The target was a DUF433 domain-containing protein from Nocardia.

Target sequence: MSHLHRITIDPTICNGTPVITGTHYPVALIIDLLRSGLTPTELLTDHPTLTRPDLVAALRRHRPRPHKGPHQFPHTRT

Starting minibinder sequence: MTRAERLRAEIRRLKRIIARLKGHVVDLERELAKGGISRKARRNLQAFARRLEIRIRKSQRELREVEAELAQ

All structures and changes in binding described here came from computer prediction, not from laboratory measurement.

## Round 1: L45Q, A47Y and R55L

Three mutations were made in the binder's second helix. Leu45 had rested against target His24 and Tyr25, Ala47 had no steady partner, and Arg55 had touched target Leu33 and Leu38 while hydrogen bonding to Ser36.

Predicted affinity fell sharply, so the starting design remained the baseline. Tyr47 reached target Asp46, but Gln45 and Leu55 only grazed the surface, and binder Arg51 lost its packing against target Asp46 and His47. These losses probably outweighed the gain, although no single mutation could be blamed.

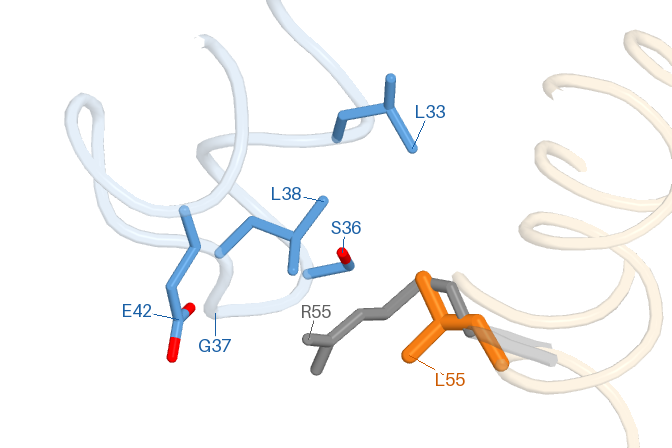
R55L near target Leu33, Ser36, Leu38 and Glu42, with the old side chain gray, the new one orange and target residues blue. Each close-up shows one of several predicted models, with close polar atoms joined by dashes; only those that persist from model to model count as bonds in the text.

## Round 2: K40H, A47L and F48E

Of these three binder residues, only Phe48 had consistently touched the target, lying among its Tyr25, Leu29, Leu33 and His47.

The variant ranked far worse and was discarded. It could not be placed reliably on the target. Burying a carboxylate in a largely hydrophobic patch is costly, which made F48E a plausible cause, though it was not tested alone.

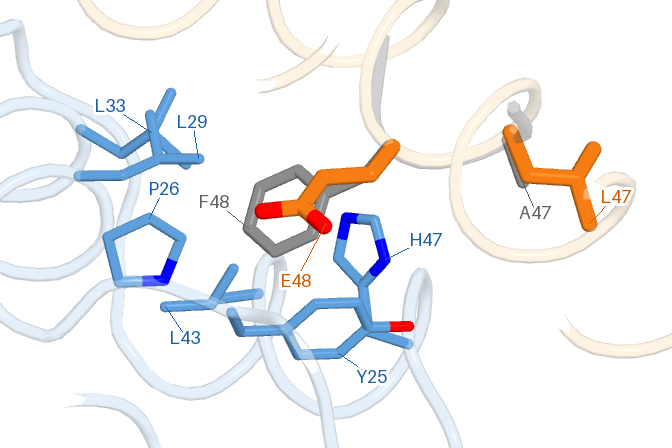
F48E and A47L laid onto the baseline pose, near target Tyr25, Leu29, Leu33 and His47.

## Round 3: A19S

Ala19, in the binder's first helix, had made no steady target contact.

With serine there, predicted affinity was essentially unchanged, and the baseline stood. The added hydroxyl found no lasting partner, which probably explained its lack of effect.

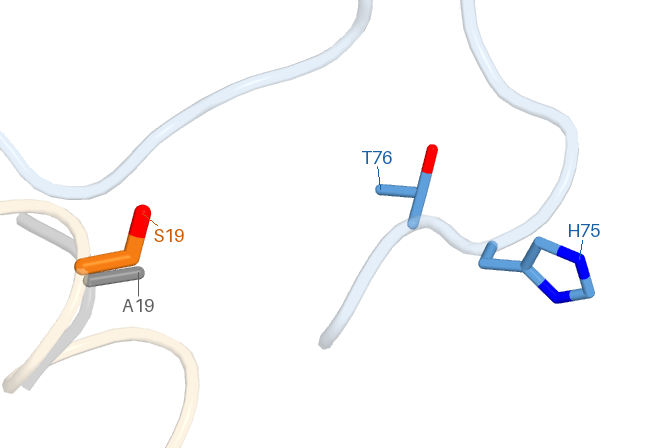
A19S with target His75 and Thr76.

## Round 4: I17Y, A19I and L52M

In the first helix, Ile17 had touched target Arg35 and Ser36, while Ala19 had no partner. In the second, Leu52 had touched target Leu29.

The combination was inferior by the score and was dropped. Tyr17 hydrogen bonded to target Ser36, Met52 added target Leu33, and Ile19 stayed unengaged. However, binder Arg20 and Leu21 no longer packed against target Asp32, which may have cost more than the new contacts supplied.

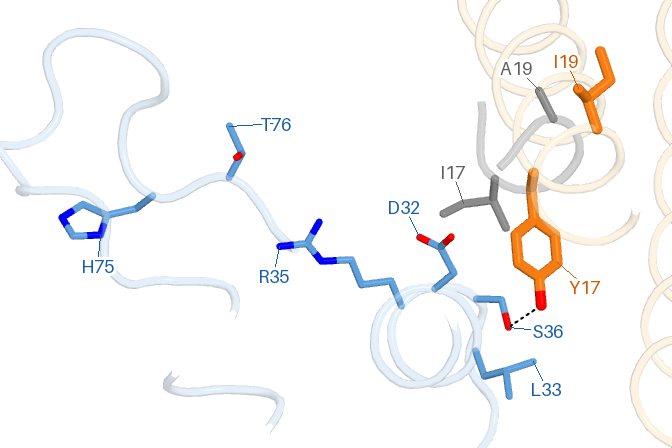
I17Y and A19I with target Asp32, Leu33, Arg35 and Ser36.

## Round 5: R16I

Arg16, in the first helix, had no regular partner on the target.

The isoleucine variant ranked about the same and was not kept. Ile16 also stayed out of the interface, so the positive charge appeared dispensable in this pose.

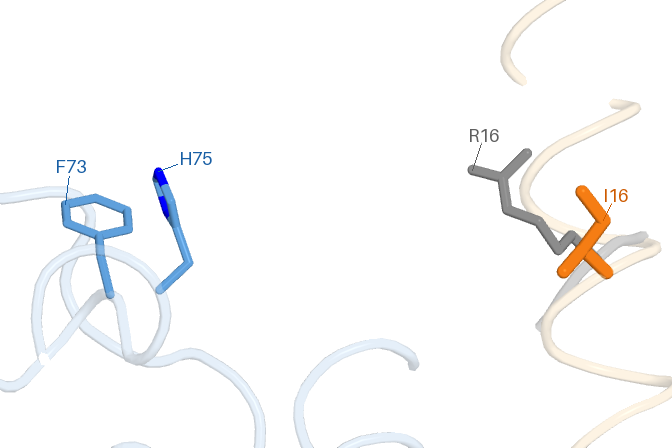
R16I with target Phe73 and His75.

## Round 6: R12N

One helical turn earlier, binder Arg12 had likewise lacked a steady contact.

Asparagine left predicted affinity about level, and the baseline was retained. Asn12 made no lasting contact either, suggesting another tolerant position.

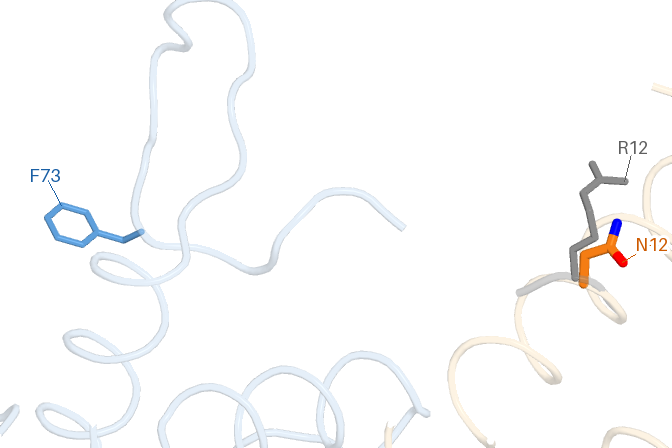
R12N with target Phe73.

## Round 7: F48T

This mutation put a small, polar side chain in place of the ring that had touched target Tyr25, Leu29, Leu33 and His47.

Predicted affinity rose, and the variant became the baseline. Thr48 kept only the His47 contact, while binder Asn44 gained a hydrogen bond to target Thr49 and binder Arg55 lost touch with target Leu33. The new bond may have helped, but the contacts did not readily explain a gain after so much packing was lost.

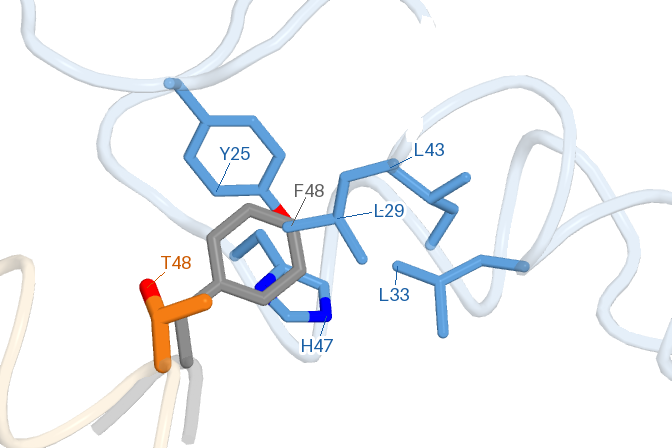
F48T with target Tyr25, Leu29, Leu33 and His47.

## Round 8: L21Q, L45T and L52I

Three binder leucines changed together. Leu21 had lain against target Asp32, Leu45 against target His24, and Leu52 against target Leu29 and Leu33.

The set was predicted to weaken binding greatly and was rejected. No dependable pose emerged. Making two nonpolar contacts polar while reshaping a third may have removed too much hydrophobic support, but the effects could not be separated.

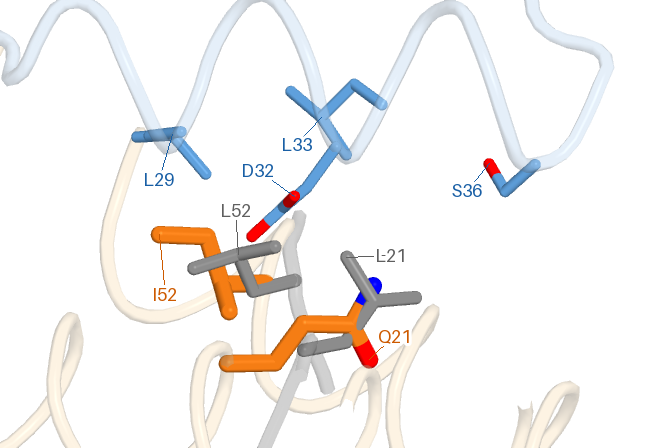
L52I and L21Q with target Leu29, Asp32, Leu33 and Ser36.

## Round 9: H24Y

The binder's His24 had sat against target Ala28, Leu29 and Asp32, hydrogen bonding to the last.

Predicted affinity was much lower with tyrosine, so histidine stayed. Tyr24 kept those contacts and added hydrogen bonds to the backbone of Ala28 and Leu29. Elsewhere, binder Leu21, Asn44 and Arg55 lost contacts with target Asp32, Thr49 and Ser36, respectively. The longer side chain perhaps fitted at the expense of the wider interface.

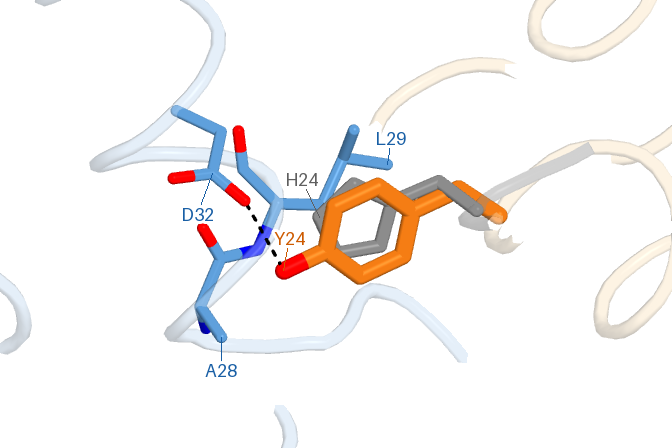
H24Y with target Ala28, Leu29 and Asp32.

## Round 10: L21A

Binder Leu21, which had leaned on target Asp32, was trimmed to alanine.

This variant ranked far worse than the baseline and was set aside. Ala21 had no steady contact, and binder Arg55 lost its packing against target Ser36. In this background, leucine's bulk apparently helped to seat the binder.

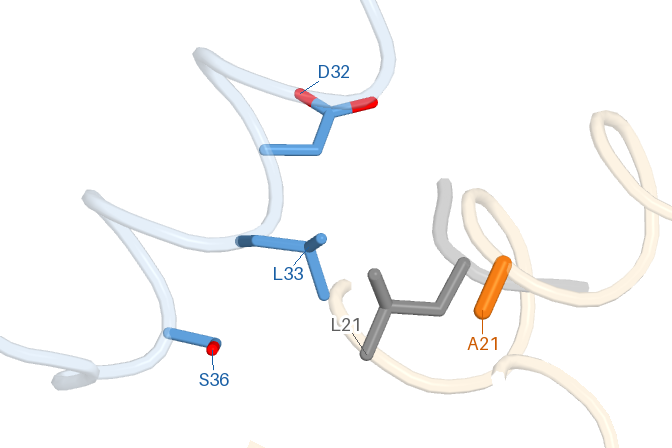
L21A with target Asp32, Leu33 and Ser36.

## Round 11: L32V

The binder's Leu32, late in the first helix, had not engaged the target.

Valine was about equal by the score, and the baseline did not change. Val32 made no steady contact either. The hydrogen bond from binder Asn44 to target Thr49 and the salt bridge from binder Arg51 to target Asp46 both disappeared, suggesting that neither was essential.

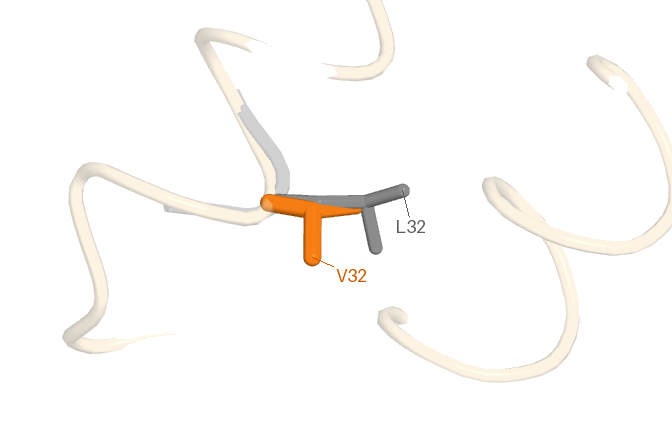
L32V, with no target residue close enough to be drawn.

## Round 12: L45F

Binder Leu45, whose only partner was now target His24, was exchanged for a larger, aromatic residue.

Predicted affinity fell steeply, and leucine was retained. Phe45 touched both His24 and Tyr25 of the target, but binder Glu31 lost a hydrogen bond to that histidine. The ring may have fitted this loop poorly. Glutamine and threonine had also appeared here in inferior variants, consistent with a preference for leucine, although neither was tested alone.

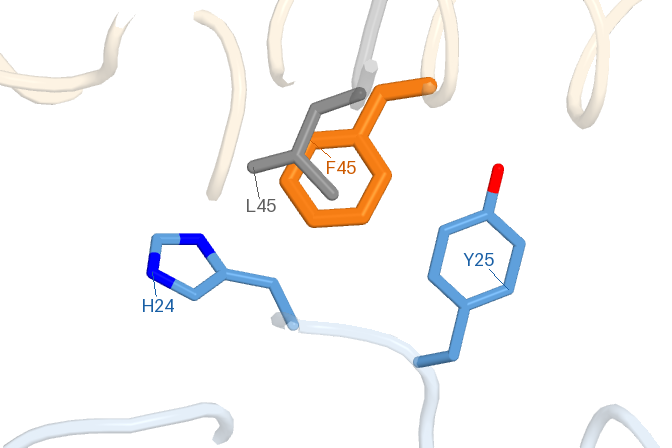
L45F with target His24 and Tyr25.

## Round 13: L21A, T48F and E53K

This round shortened Leu21 again, restored Phe48 and reversed the charge at position 53 in the second helix. Leu21 had touched target Asp32, Thr48 had touched target His47, and Glu53 had no steady partner.

The variant was superior by the score, and all three mutations entered the baseline. Phe48 nestled among target Tyr25, Leu29, Ile30, Leu33 and His47, while binder Leu28 reached target Leu29 and binder Leu45 regained target Tyr25. Neither Ala21 nor Lys53 engaged the target.

L21A alone had ranked far worse, and threonine had earlier outranked phenylalanine, so context evidently mattered. A smaller residue at 21 may have let the ring settle differently, or Lys53 may have acted indirectly through its charge. No variant distinguished these explanations.

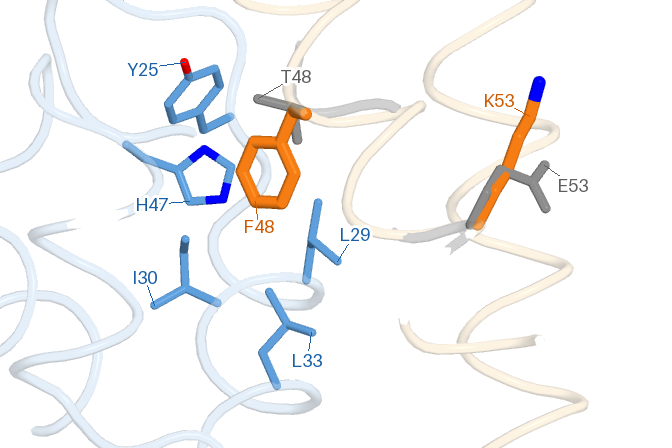
T48F and E53K with target Tyr25, Leu29, Ile30, Leu33 and His47.

## Round 14: N44Y

Asn44, in the second helix, had rested against target Tyr25.

Tyrosine was predicted to weaken binding and was not adopted. Tyr44 touched target Tyr25 and Thr49, and binder Arg55 regained target Leu33, but binder Phe48 lost target Ile30. A second ring one turn from Phe48 may have disturbed its fit.

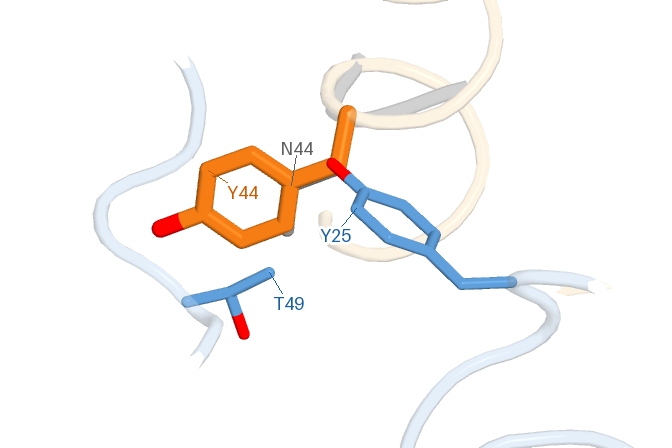
N44Y with target Tyr25 and Thr49.

## Round 15: A47D

An acidic side chain replaced binder Ala47, which still had no steady contact.

Predicted affinity was higher, and Asp47 was carried forward. It only brushed target Tyr25, but the pose shifted. In the other helix, Arg13 formed a salt bridge with target Glu42 and a hydrogen bond to the backbone of target Gly37, while Arg20 no longer sat near the like charge of target Arg35. Although a few contacts were lost, the benefit probably came from this repositioning.

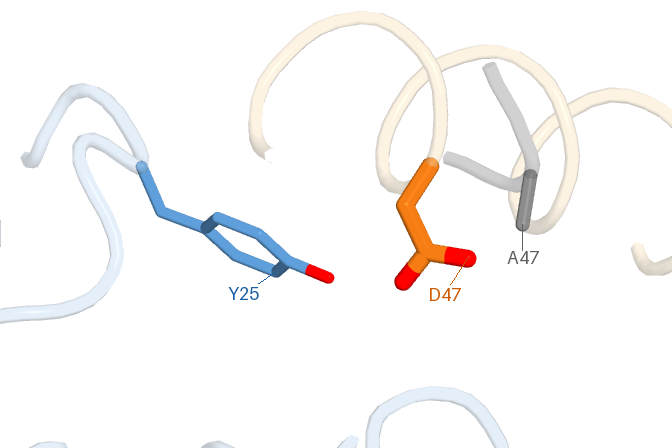
A47D with target Tyr25.

## Round 16: R55K

In the new pose, binder Arg55 had touched target Leu38 and formed salt bridges with target Glu42 and Asp46.

Lysine made no appreciable difference to predicted affinity, and arginine remained. Lys55 lost the packing against Leu38 and Glu42 but preserved both salt bridges, suggesting that positive charge mattered most.

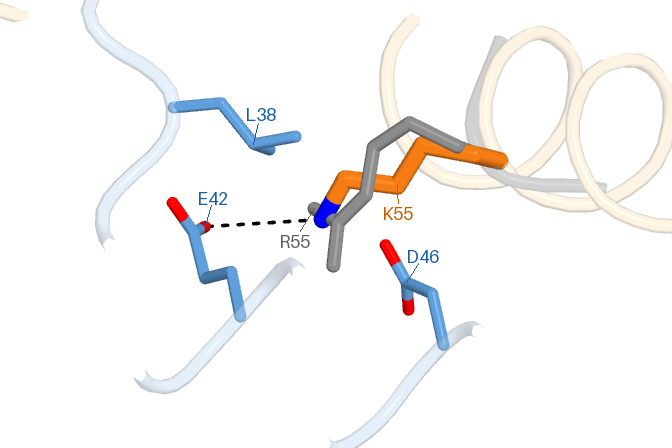
R55K with target Leu38, Glu42 and Asp46.

## Round 17: R13M

Binder Arg13, the partner of target Gly37 and Glu42, was changed to a long but uncharged residue.

The variant ranked worse, leaving the baseline in place. Met13 found no steady partner, the pose shifted, and binder Arg16 and Ile17 lost contact with target Ser36 and Gly37, respectively. Arginine's polar interactions probably anchored this part of the first helix.

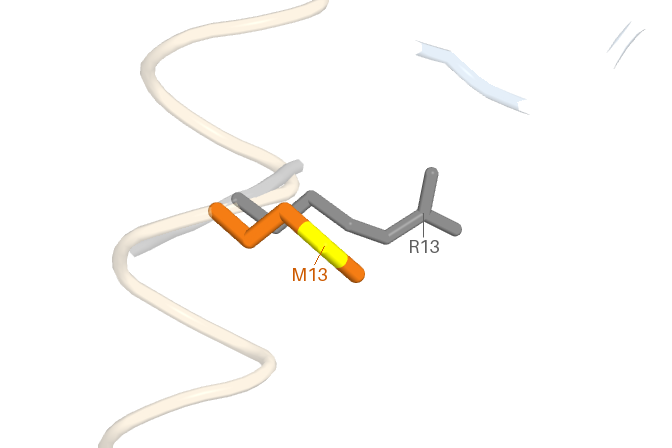
R13M with the old binder laid onto the new pose and no target residue close enough to be drawn.

## Round 18: I17M

Binder Ile17 had fitted against target Ser36, Gly37 and Leu38, where a helix gave way to a loop.

With methionine, predicted affinity was far lower, and the mutation was rejected. Met17 touched only Ser36, the pose shifted, and binder Arg13 lost target Gly37 and Glu42, although some contacts formed elsewhere. Compact, branched isoleucine seemed to suit this corner better than a longer side chain, a reading also consistent with the Tyr17 variant of round 4.

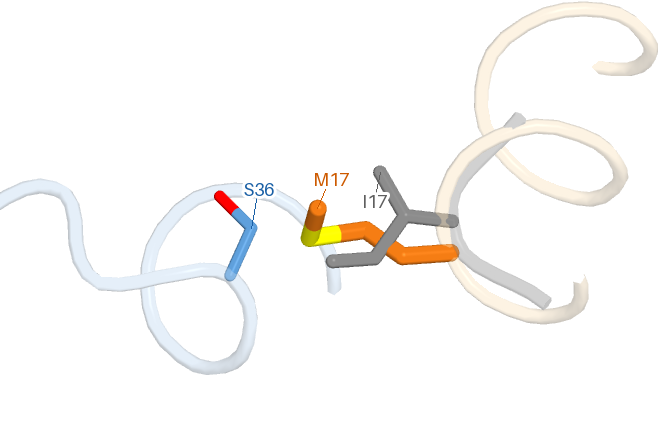
I17M near target Ser36, with the old binder laid onto the new pose.

## The final design and the target's preferences

The best design was the variant from round 15: MTRAERLRAEIRRLKRIIARAKGHVVDLERELAKGGISRKARRNLQDFARRLKIRIRKSQRELREVEAELAQ

It differed from the start by L21A, A47D and E53K, ranked far better, and had a confidently predicted interface.

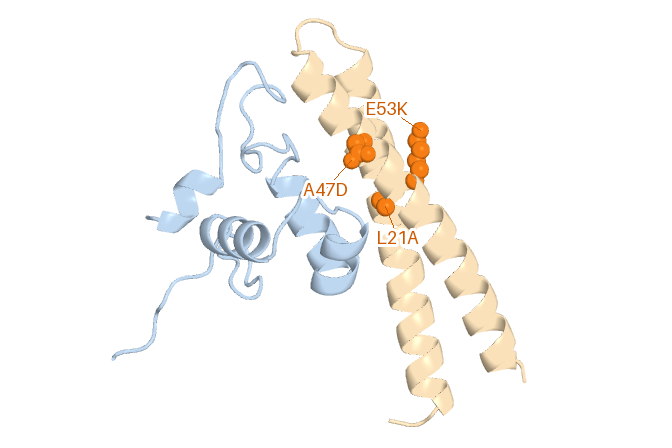
The final complex, with the target pale blue, the binder pale orange and side chains that differ from the start as orange spheres.

The predictions favored a nonpolar center over the target's Tyr25, Leu29 and Leu33, supplied by binder Phe48, Leu28 and Leu52, although threonine served better at 48 in the starting background. Beside it, binder His24 and Arg20 paired with target Asp32, while binder Asn44 hydrogen bonded to the target's Gly22 to His24 loop and binder Leu45 lay against it.

At the other edge, the predictions favored isoleucine at binder position 17 and positive charges facing the target's acids: arginine at 13 for Glu42, and arginine or lysine at 55 for Glu42 and Asp46. Aspartate was preferred at 47, apparently for its effect on the pose, whereas Ala21 and Lys53 were supported only together and alongside Phe48. Binder positions 12, 19 and 32 tolerated the single mutations tried.

The predictions disfavored larger aromatic residues at binder positions 24, 44 and 45, even when these added local contacts, and methionine at 13 or 17. Less certainly, they argued against a negative charge at 48, a polar residue at 45 or loss of the positive charge at 55.